Designing an antibody against a RelE/ParE family toxin

An arginine on a beta strand marks this site, with more arginines and lysines on the surrounding helices and loops. The target is a RelE/ParE family toxin from a type II toxin-antitoxin system of Actinomycetes, and the binder is an antibody Fv. All structures and binding effects here are computed, not measured.

Target sequence: MVWKIEYSPRVVKAFKKDLDHEIVRRMVAKLEEAAALDDPTEMAKPMQGGLKGLWSYRIAGGYRVIADVQPDRLVILAVDAGPRRSVYER

Starting design: VH: QVQLQESGAGLVKPSETLSLTCGVAGGSISGYYWSWIRQPPGKGLEWIGEIDHDGFTNYNPSLKSRVTISVDTSKSQFSLKLSSVTAADTAVYYCARIKELKRNILLIDYWGQGTLVTVSS VL: DIQMTQSPSILSASVGDRVTITCRASQSVDGEVAWYQQKPGKAPTLVIYDGSTLHSGVPSRFSGTESGTEFTLTISSLQPDDFATYYCQQLDSSPYTFGQGTKLEIK

Predicted structure:
């Protein structure tokens, strides 16, 4: 399977303005690793509550990328990125 | 079966650098996170830091200015250096392996036996 | 840093007792709590991970539960081998902090 990665405008802005370059590099690398799997959610934790249906990817240092994993389109859509506390609060 | 073994000097003088090596037998260095944890005599456990999947180090902020963790894949070893030690750094030091399971679940599945390092004149 | 507040510090019990040890996280850790058993002079050994999953080879009398930020280790019928010090640890965010420990000792 060939998964594509898409980044929402919110995530693109966070990558450019809010997050350290090394953390951004790790977030991108994590999603690329997930996209190489038949099931990208094997590397992610399901979100609960108001974020149910989304997936959380762990990045070192307490950071997360929140993604909408869409099997019908073979797309991993990054919808939020940042420190755990900020992405879980929305 | 994976085995972890700490080695290094058991006595370190104040202001000097504590240096330990963890040998990894029966398994790969690649694909895991590698951590150091310490326990002062009669006290609780303190996480020192780790090397993650991508070689990125994370250190406990309380120790960050004095800690270096490194890995030598060719020797199947990873190491801890703690600079400018005082009596407060006297502890049993453990190396440990962090495994990531599906759904991003972390666990420490192997610990070394621990080695006491005493900081004394 | 996420603080893990463990209670009680010391628990006296008899063989056959049901005992519980609690650990409260200062913020949400998404169930990412491990429990360890440590005997004197030995390294800790894993009992529970991910809040409630029993590690391979650990007796079924051990169980873990969670409610919000509170995590509980239960031993349903205490055996002589279970007298030890127990620690919780969160693995949600570095630094991966431990509780201060609970010494479970014979009454």
């Amino acid at each position: 399977m060939v998964w594509k990665i898409e980044y929402s405008p919110r995530v693109v802005k966070a990558f450019k303005k809010d997050l350290d370059h090394e953390i951004v590099r790790r977030m991108v690398a994590k999603l690329e690793e997930a996209a190489a799997l038949d099931d990208p959610t094997e590397m992610a934790k399901p979100m609960q509550g108001g974020l149910k249906g989304l997936w959380s990817y762990r990045i070192a240092g307490g950071y997360r990328v929140i993604a909408d994993v869409q099997p019908d389109r073979l797309v991993i859509l990054a919808v939020d990125a940042g420190p755990r506390r900020s992405v879980y609060e929305r | 079966q994976v085995q972890l073994q700490e080695s290094g000097a058991g006595l370190v003088k104040p202001s000097e650098t504590l240096s330990l090596t963890c040998g990894v037998a029966g398994g790969s260095i690649s694909g895991y996170y590698w951590s150091w944890i310490r326990q002062p005599p009669g006290k609780g456990l303190e996480w020192i830091g780790e090397i993650d999947h991508d070689g990125f180090t994370n250190y406990n902020p309380s120790l960050k200015s004095r800690v270096t963790i490194s890995v030598d894949t060719s020797k199947s070893q990873f190491s801890l250096k703690l600079s400018s030690v005082t009596a407060a750094d006297t502890a049993v030091y453990y190396c440990a392996r962090i495994k990531e399971l599906k759904r991003n679940i972390l666990l420490i599945d192997y610990w070394g036996q621990g080695t006491l390092v005493t900081v004394s004149s | 840093d996420i603080q893990m507040t463990q209670s009680p510090s010391i628990l006296s019990a008899s063989v056959g007792d049901r005992v519980t040890i609690t650990c409260r996280a200062s913020q949400s850790v998404d169930g990412e709590v491990a429990w360890y058993q440590q005997k004197p002079g030995k390294a800790p050994t894993l009992v529970i991970y991910d809040g409630s999953t029993l590690h391979s080879g650990v007796p079924s009398r051990f169980s873990g539960t969670e409610s919000g930020t509170e995590f509980t280790l239960t031993i349903s019928s205490l055996q002589p081998d279970d007298f030890a010090t127990y620690y919780c640890q969160q693995l949600d965010s570095s630094p991966y902090t431990f509780g201060q420990g609970t010494k479970l000792e014979i009454k």

Numbering runs sequentially along each chain and follows no antibody scheme. Binder residues are marked VH or VL, and all others belong to the target.

What does glutamine in place of VH Asn104, in CDR-H3, do? The variant is predicted to bind worse. The asparagine lies against target Arg58 and hydrogen-bonds to its backbone and side chain. The longer glutamine yields no reliable structure, so contacts cannot explain the loss.

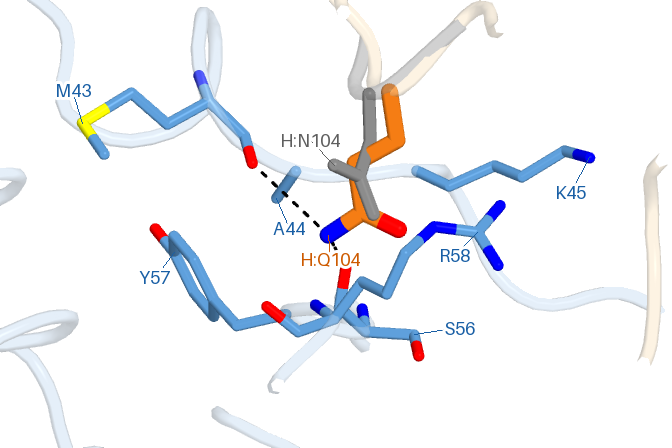
Glutamine (orange) in place of VH Asn104 (gray), with target residues including Ala44 and Arg58 in blue. In every panel, a dashed line is a polar contact in that particular model; the text follows the consensus of the predictions, so the two can differ.

How about glutamate in place of VH Asp54 and aspartate in place of VH Phe56, in CDR-H2? The modelled interaction gets far weaker. VH Asp54 forms a salt bridge with target Arg26, while the phenylalanine covers Glu22, Arg26 and Ala60. Losing that ring may be costly, but the variant cannot be placed with confidence.

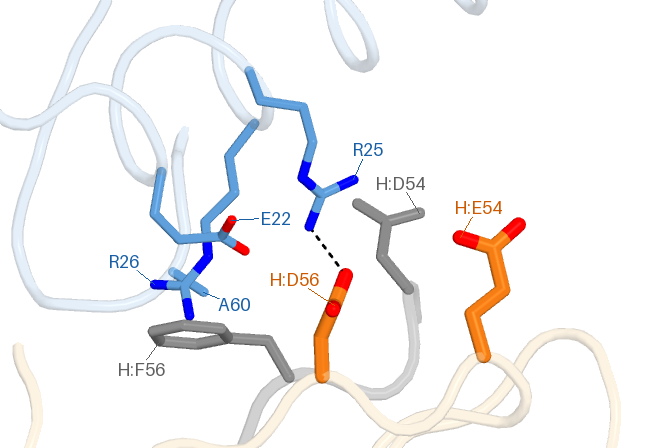
Glutamate and aspartate in place of VH Asp54 and VH Phe56, near target Glu22, Arg26 and Ala60.

What happens with alanine in place of VH Asn104? It is predicted to boost binding greatly, and is carried forward. Alanine gives up the amide's contacts with target Arg58 but keeps the hydrogen bond from its own backbone. Perhaps the amide costs more in crowding or lost hydration than its bonds repay.

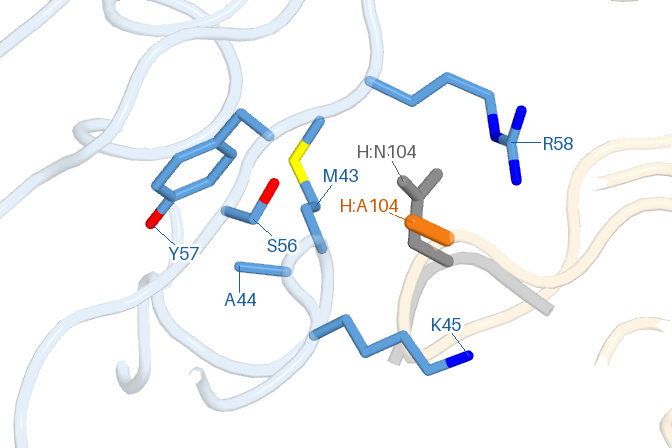
Alanine in place of VH Asn104, beside target Ala44 and Arg58.

How does phenylalanine in place of VL Asp92, in CDR-L3, fare? It is expected to hurt. The ring rests on target Arg84 and Tyr88, but the aspartate's salt bridges to Arg64 and Arg84 disappear, and VL Asp30 trades its bridge to Arg84 for one to Lys45. Packing seems a poor replacement for negative charge here.

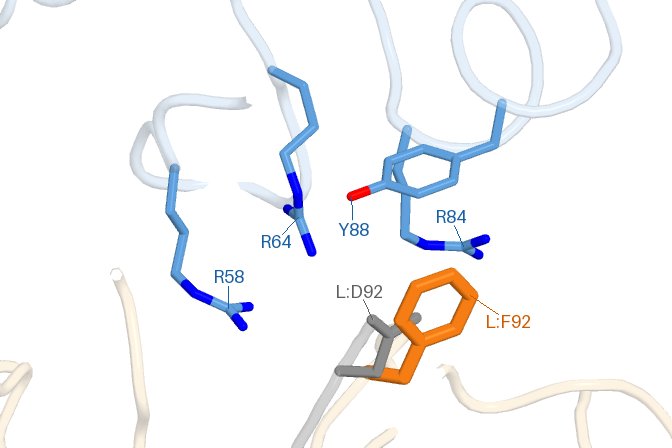
Phenylalanine in place of VL Asp92, with target Arg64, Arg84 and Tyr88.

What of glutamate in place of VL Val29, in CDR-L1, with phenylalanine in place of VL Ser93, in CDR-L3? The pair is predicted to diminish binding. Both original residues only graze target Arg84. The glutamate does likewise, while the ring settles against that arginine, so the contacts leave the loss unexplained.

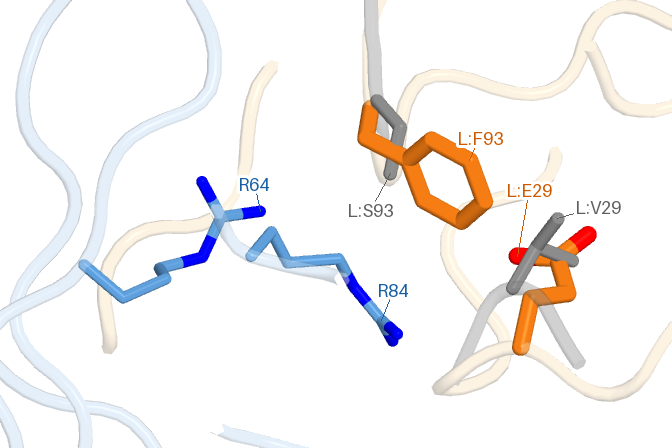
Glutamate and phenylalanine in place of VL Val29 and VL Ser93, near target Arg64 and Arg84.

And lysine in place of VL Asp92 with aspartate in place of VL Ser93? This variant is predicted to bind far worse. The new aspartate pairs with target Arg84, but VL position 92 loses its salt bridges, as does VL Asp30. Although the lysine hydrogen-bonds to Tyr88, it puts positive charge beside Arg64, which probably repels it.

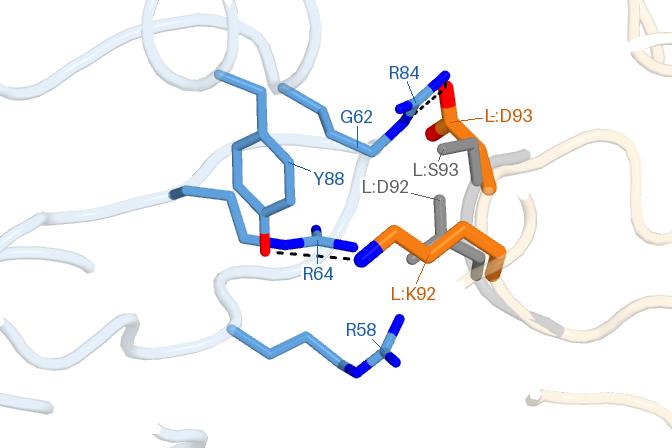
Lysine and aspartate in place of VL Asp92 and VL Ser93, with target Arg64, Arg84 and Tyr88.

What comes of glutamate in place of VH Asp54 with aspartate in place of VL Ser93? Together they are expected to help, and both are kept. In the best design so far, VH Asp54 hardly reaches target Arg26, whereas the longer glutamate forms salt bridges with Arg25 and Arg26. The new aspartate makes fuller contact with Arg84 than serine does. Either substitution could supply the gain.

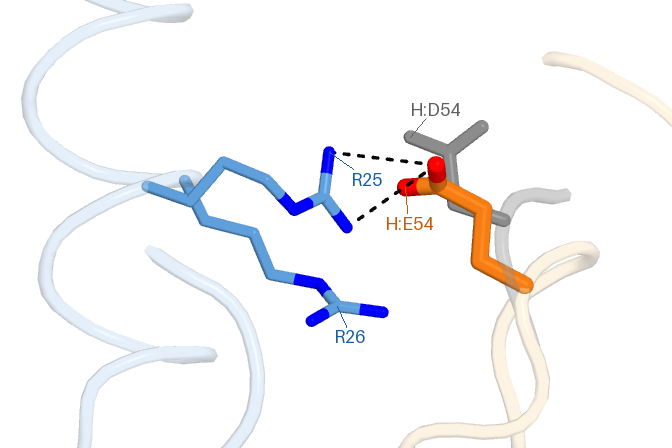
Glutamate in place of VH Asp54, with target Arg25 and Arg26.

How do glycine in place of VL Asp30, in CDR-L1, and glutamate in place of VL Asp93 perform? The modelled interaction gets weaker. The glutamate gains salt bridges to target Arg84 and Arg85, but glycine abandons the one from VL position 30 to Arg84, and VL Asp92 loses its bridge to Arg64. The new pairings apparently fail to make up for the old.

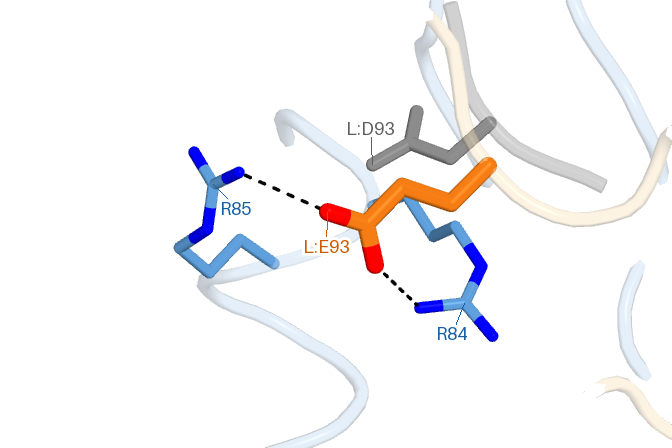
Glutamate in place of VL Asp93, with target Arg84 and Arg85.

What does asparagine in place of VH Ala104 do now? The reversal is predicted to be very harmful. Asparagine presses against target Ala44 and Arg58 and hydrogen-bonds to the latter. Meanwhile VH Glu100 loses its salt bridge to Lys30 and its contact with Arg58, and VL Asp92 its bridge to Arg64. This suggests that the larger side chain unsettles its neighbours.

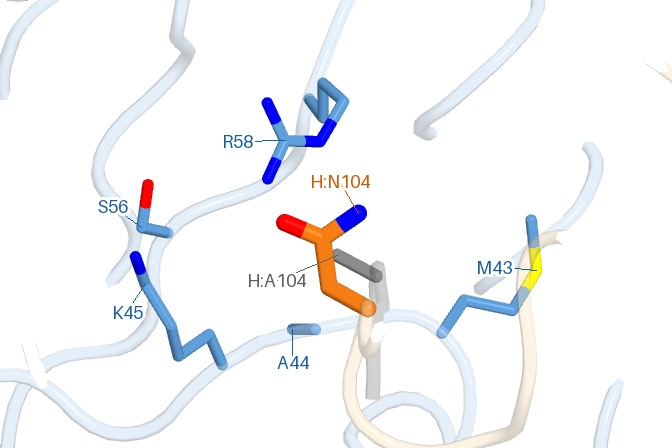
Asparagine in place of VH Ala104, beside target Ala44 and Arg58.

What about aspartate in place of VH Phe56 with isoleucine in place of VH Leu106, in CDR-H3? They are predicted to diminish binding sharply. Isoleucine leans on target Arg58 as leucine does. The aspartate pairs with Arg26, but the ring's contacts with Ile23, Ala60 and Gly61 vanish, along with the salt bridges of VH Glu54. The missing ring is the likelier cause, though it is not tested alone.

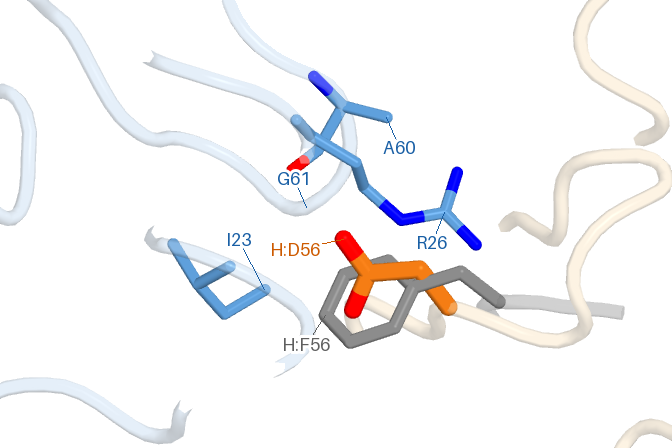
Aspartate in place of VH Phe56, with target Ile23, Arg26, Ala60 and Gly61.

What follows from valine in place of VL Glu32, in CDR-L1, and tyrosine in place of VL Leu91, in CDR-L3? The variant is predicted to bind much worse. The glutamate bridges target Lys45 and Arg58, which the short, uncharged valine merely brushes. Tyrosine keeps the backbone hydrogen bond to Arg58, so suspicion falls on the lost charge, although the ring's bulk may contribute.

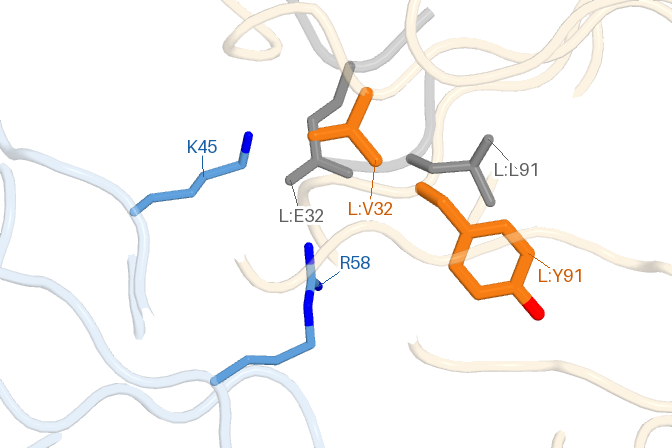
Valine and tyrosine in place of VL Glu32 and VL Leu91, with target Lys45 and Arg58.

How does glycine in place of VH Ala104 compare? It is expected to hurt. The backbone hydrogen bond to target Arg58 survives, but VH Glu100 no longer rests against that arginine. Glycine's flexibility may leave the loop less settled.

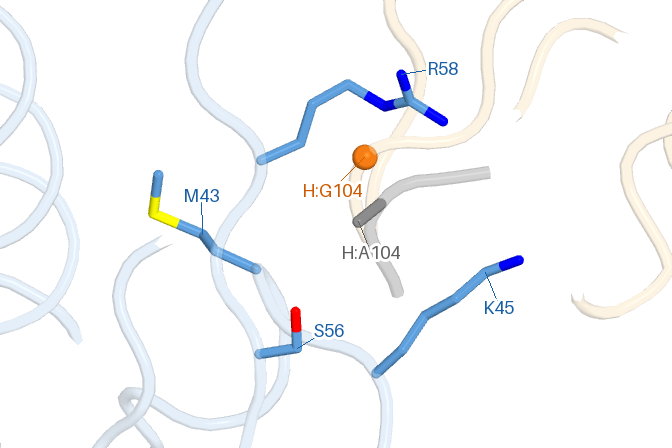
Glycine in place of VH Ala104, near target Met43 and Arg58.

What about serine in place of VH Asn58, in CDR-H2, with glutamine in place of VL Ser94, in CDR-L3? The modelled interaction gets stronger, and both join the best design so far. Serine preserves the contact with target Gly61. Glutamine lies across Gly61 and Gly62, where VL Ser94 only skims Gly62, and VL Asp50 gains a salt bridge to Lys45. Covering exposed glycine backbone plausibly helps, but the two substitutions cannot be separated.

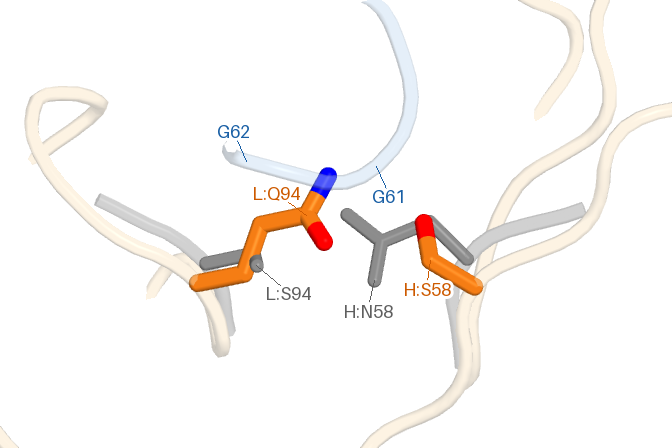
Serine and glutamine in place of VH Asn58 and VL Ser94, with target Gly61 and Gly62.

And valine in place of VH Ala104? It is predicted to be harmful. Valine adds contact with target Met43, but neighbouring VH Arg103 loses its backbone hydrogen bond to Glu42 and comes near the like-charged Lys30. VH Glu100 also lifts off Arg58. The branched side chain seems to displace the loop.

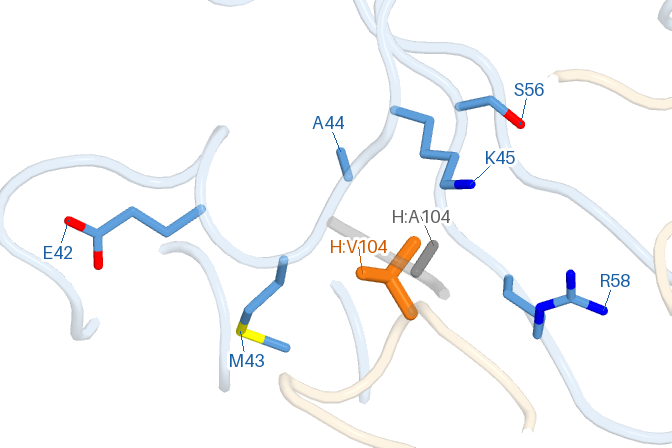
Valine in place of VH Ala104, with target Glu42, Met43, Ala44 and Arg58.

What results from tyrosine in place of VH Ala104 with serine in place of VL Glu32? The modelled interaction gets much weaker. Tyrosine spreads over target Met43 to Lys45 and Ser56 to Arg58, while VH Glu100 again loses its contact with Arg58. Serine offers a hydrogen bond to Lys45 instead of salt bridges to Lys45 and Arg58. Crowding, lost charge or both may be responsible.

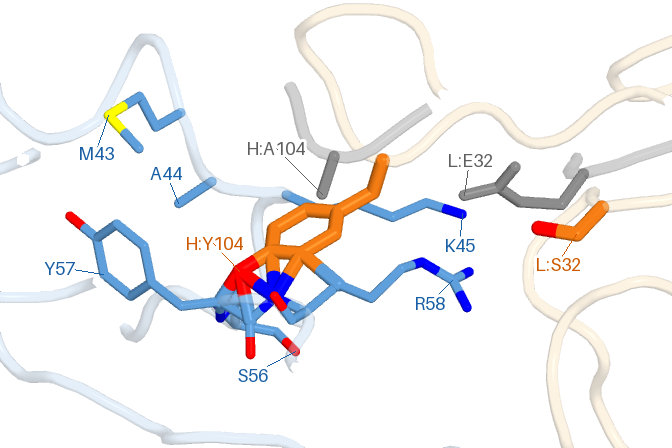
Tyrosine and serine in place of VH Ala104 and VL Glu32, with target Met43, Lys45 and Arg58.

Which design is best overall? It combines VH Glu54, VH Ser58, VH Ala104, VL Asp93 and VL Gln94. It is predicted to bind far better than the start, and its interface is modelled with confidence.

Final design: VH: QVQLQESGAGLVKPSETLSLTCGVAGGSISGYYWSWIRQPPGKGLEWIGEIDHEGFTSYNPSLKSRVTISVDTSKSQFSLKLSSVTAADTAVYYCARIKELKRAILLIDYWGQGTLVTVSS VL: DIQMTQSPSILSASVGDRVTITCRASQSVDGEVAWYQQKPGKAPTLVIYDGSTLHSGVPSRFSGTESGTEFTLTISSLQPDDFATYYCQQLDDQPYTFGQGTKLEIK

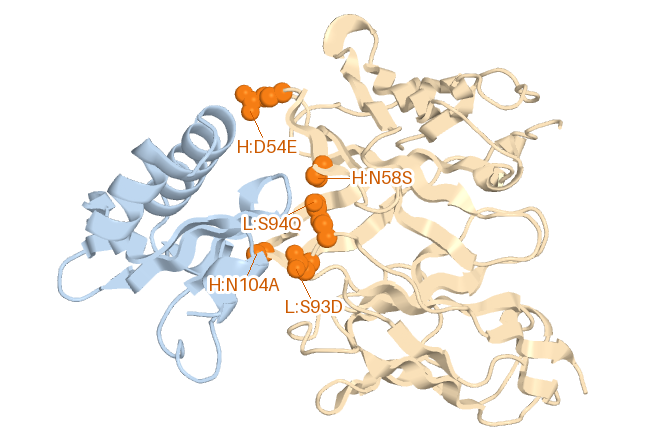
The final complex, with the target pale blue, the binder pale orange and side chains that differ from the start as orange spheres.

What does this target want from a binder? The predictions favor well-placed acids facing its basic residues: VL Glu32 at Lys45 and Arg58, VL Asp92 at Arg64 and Arg84, VL Asp30 at Arg84, VH Glu54 at Arg25 and Arg26, and VH Glu100 at Lys30. They also favor designs with an aromatic ring at VH position 56 and a glutamine at VL position 94 reaching the target's glycines.

The clearest preference is for alanine at VH position 104, where the backbone bonds to Arg58 and both glycine and the larger residues tried are predicted to bind worse. The predictions argue against crowding that spot, putting positive charge beside Arg64, or trading established salt bridges for extra packing.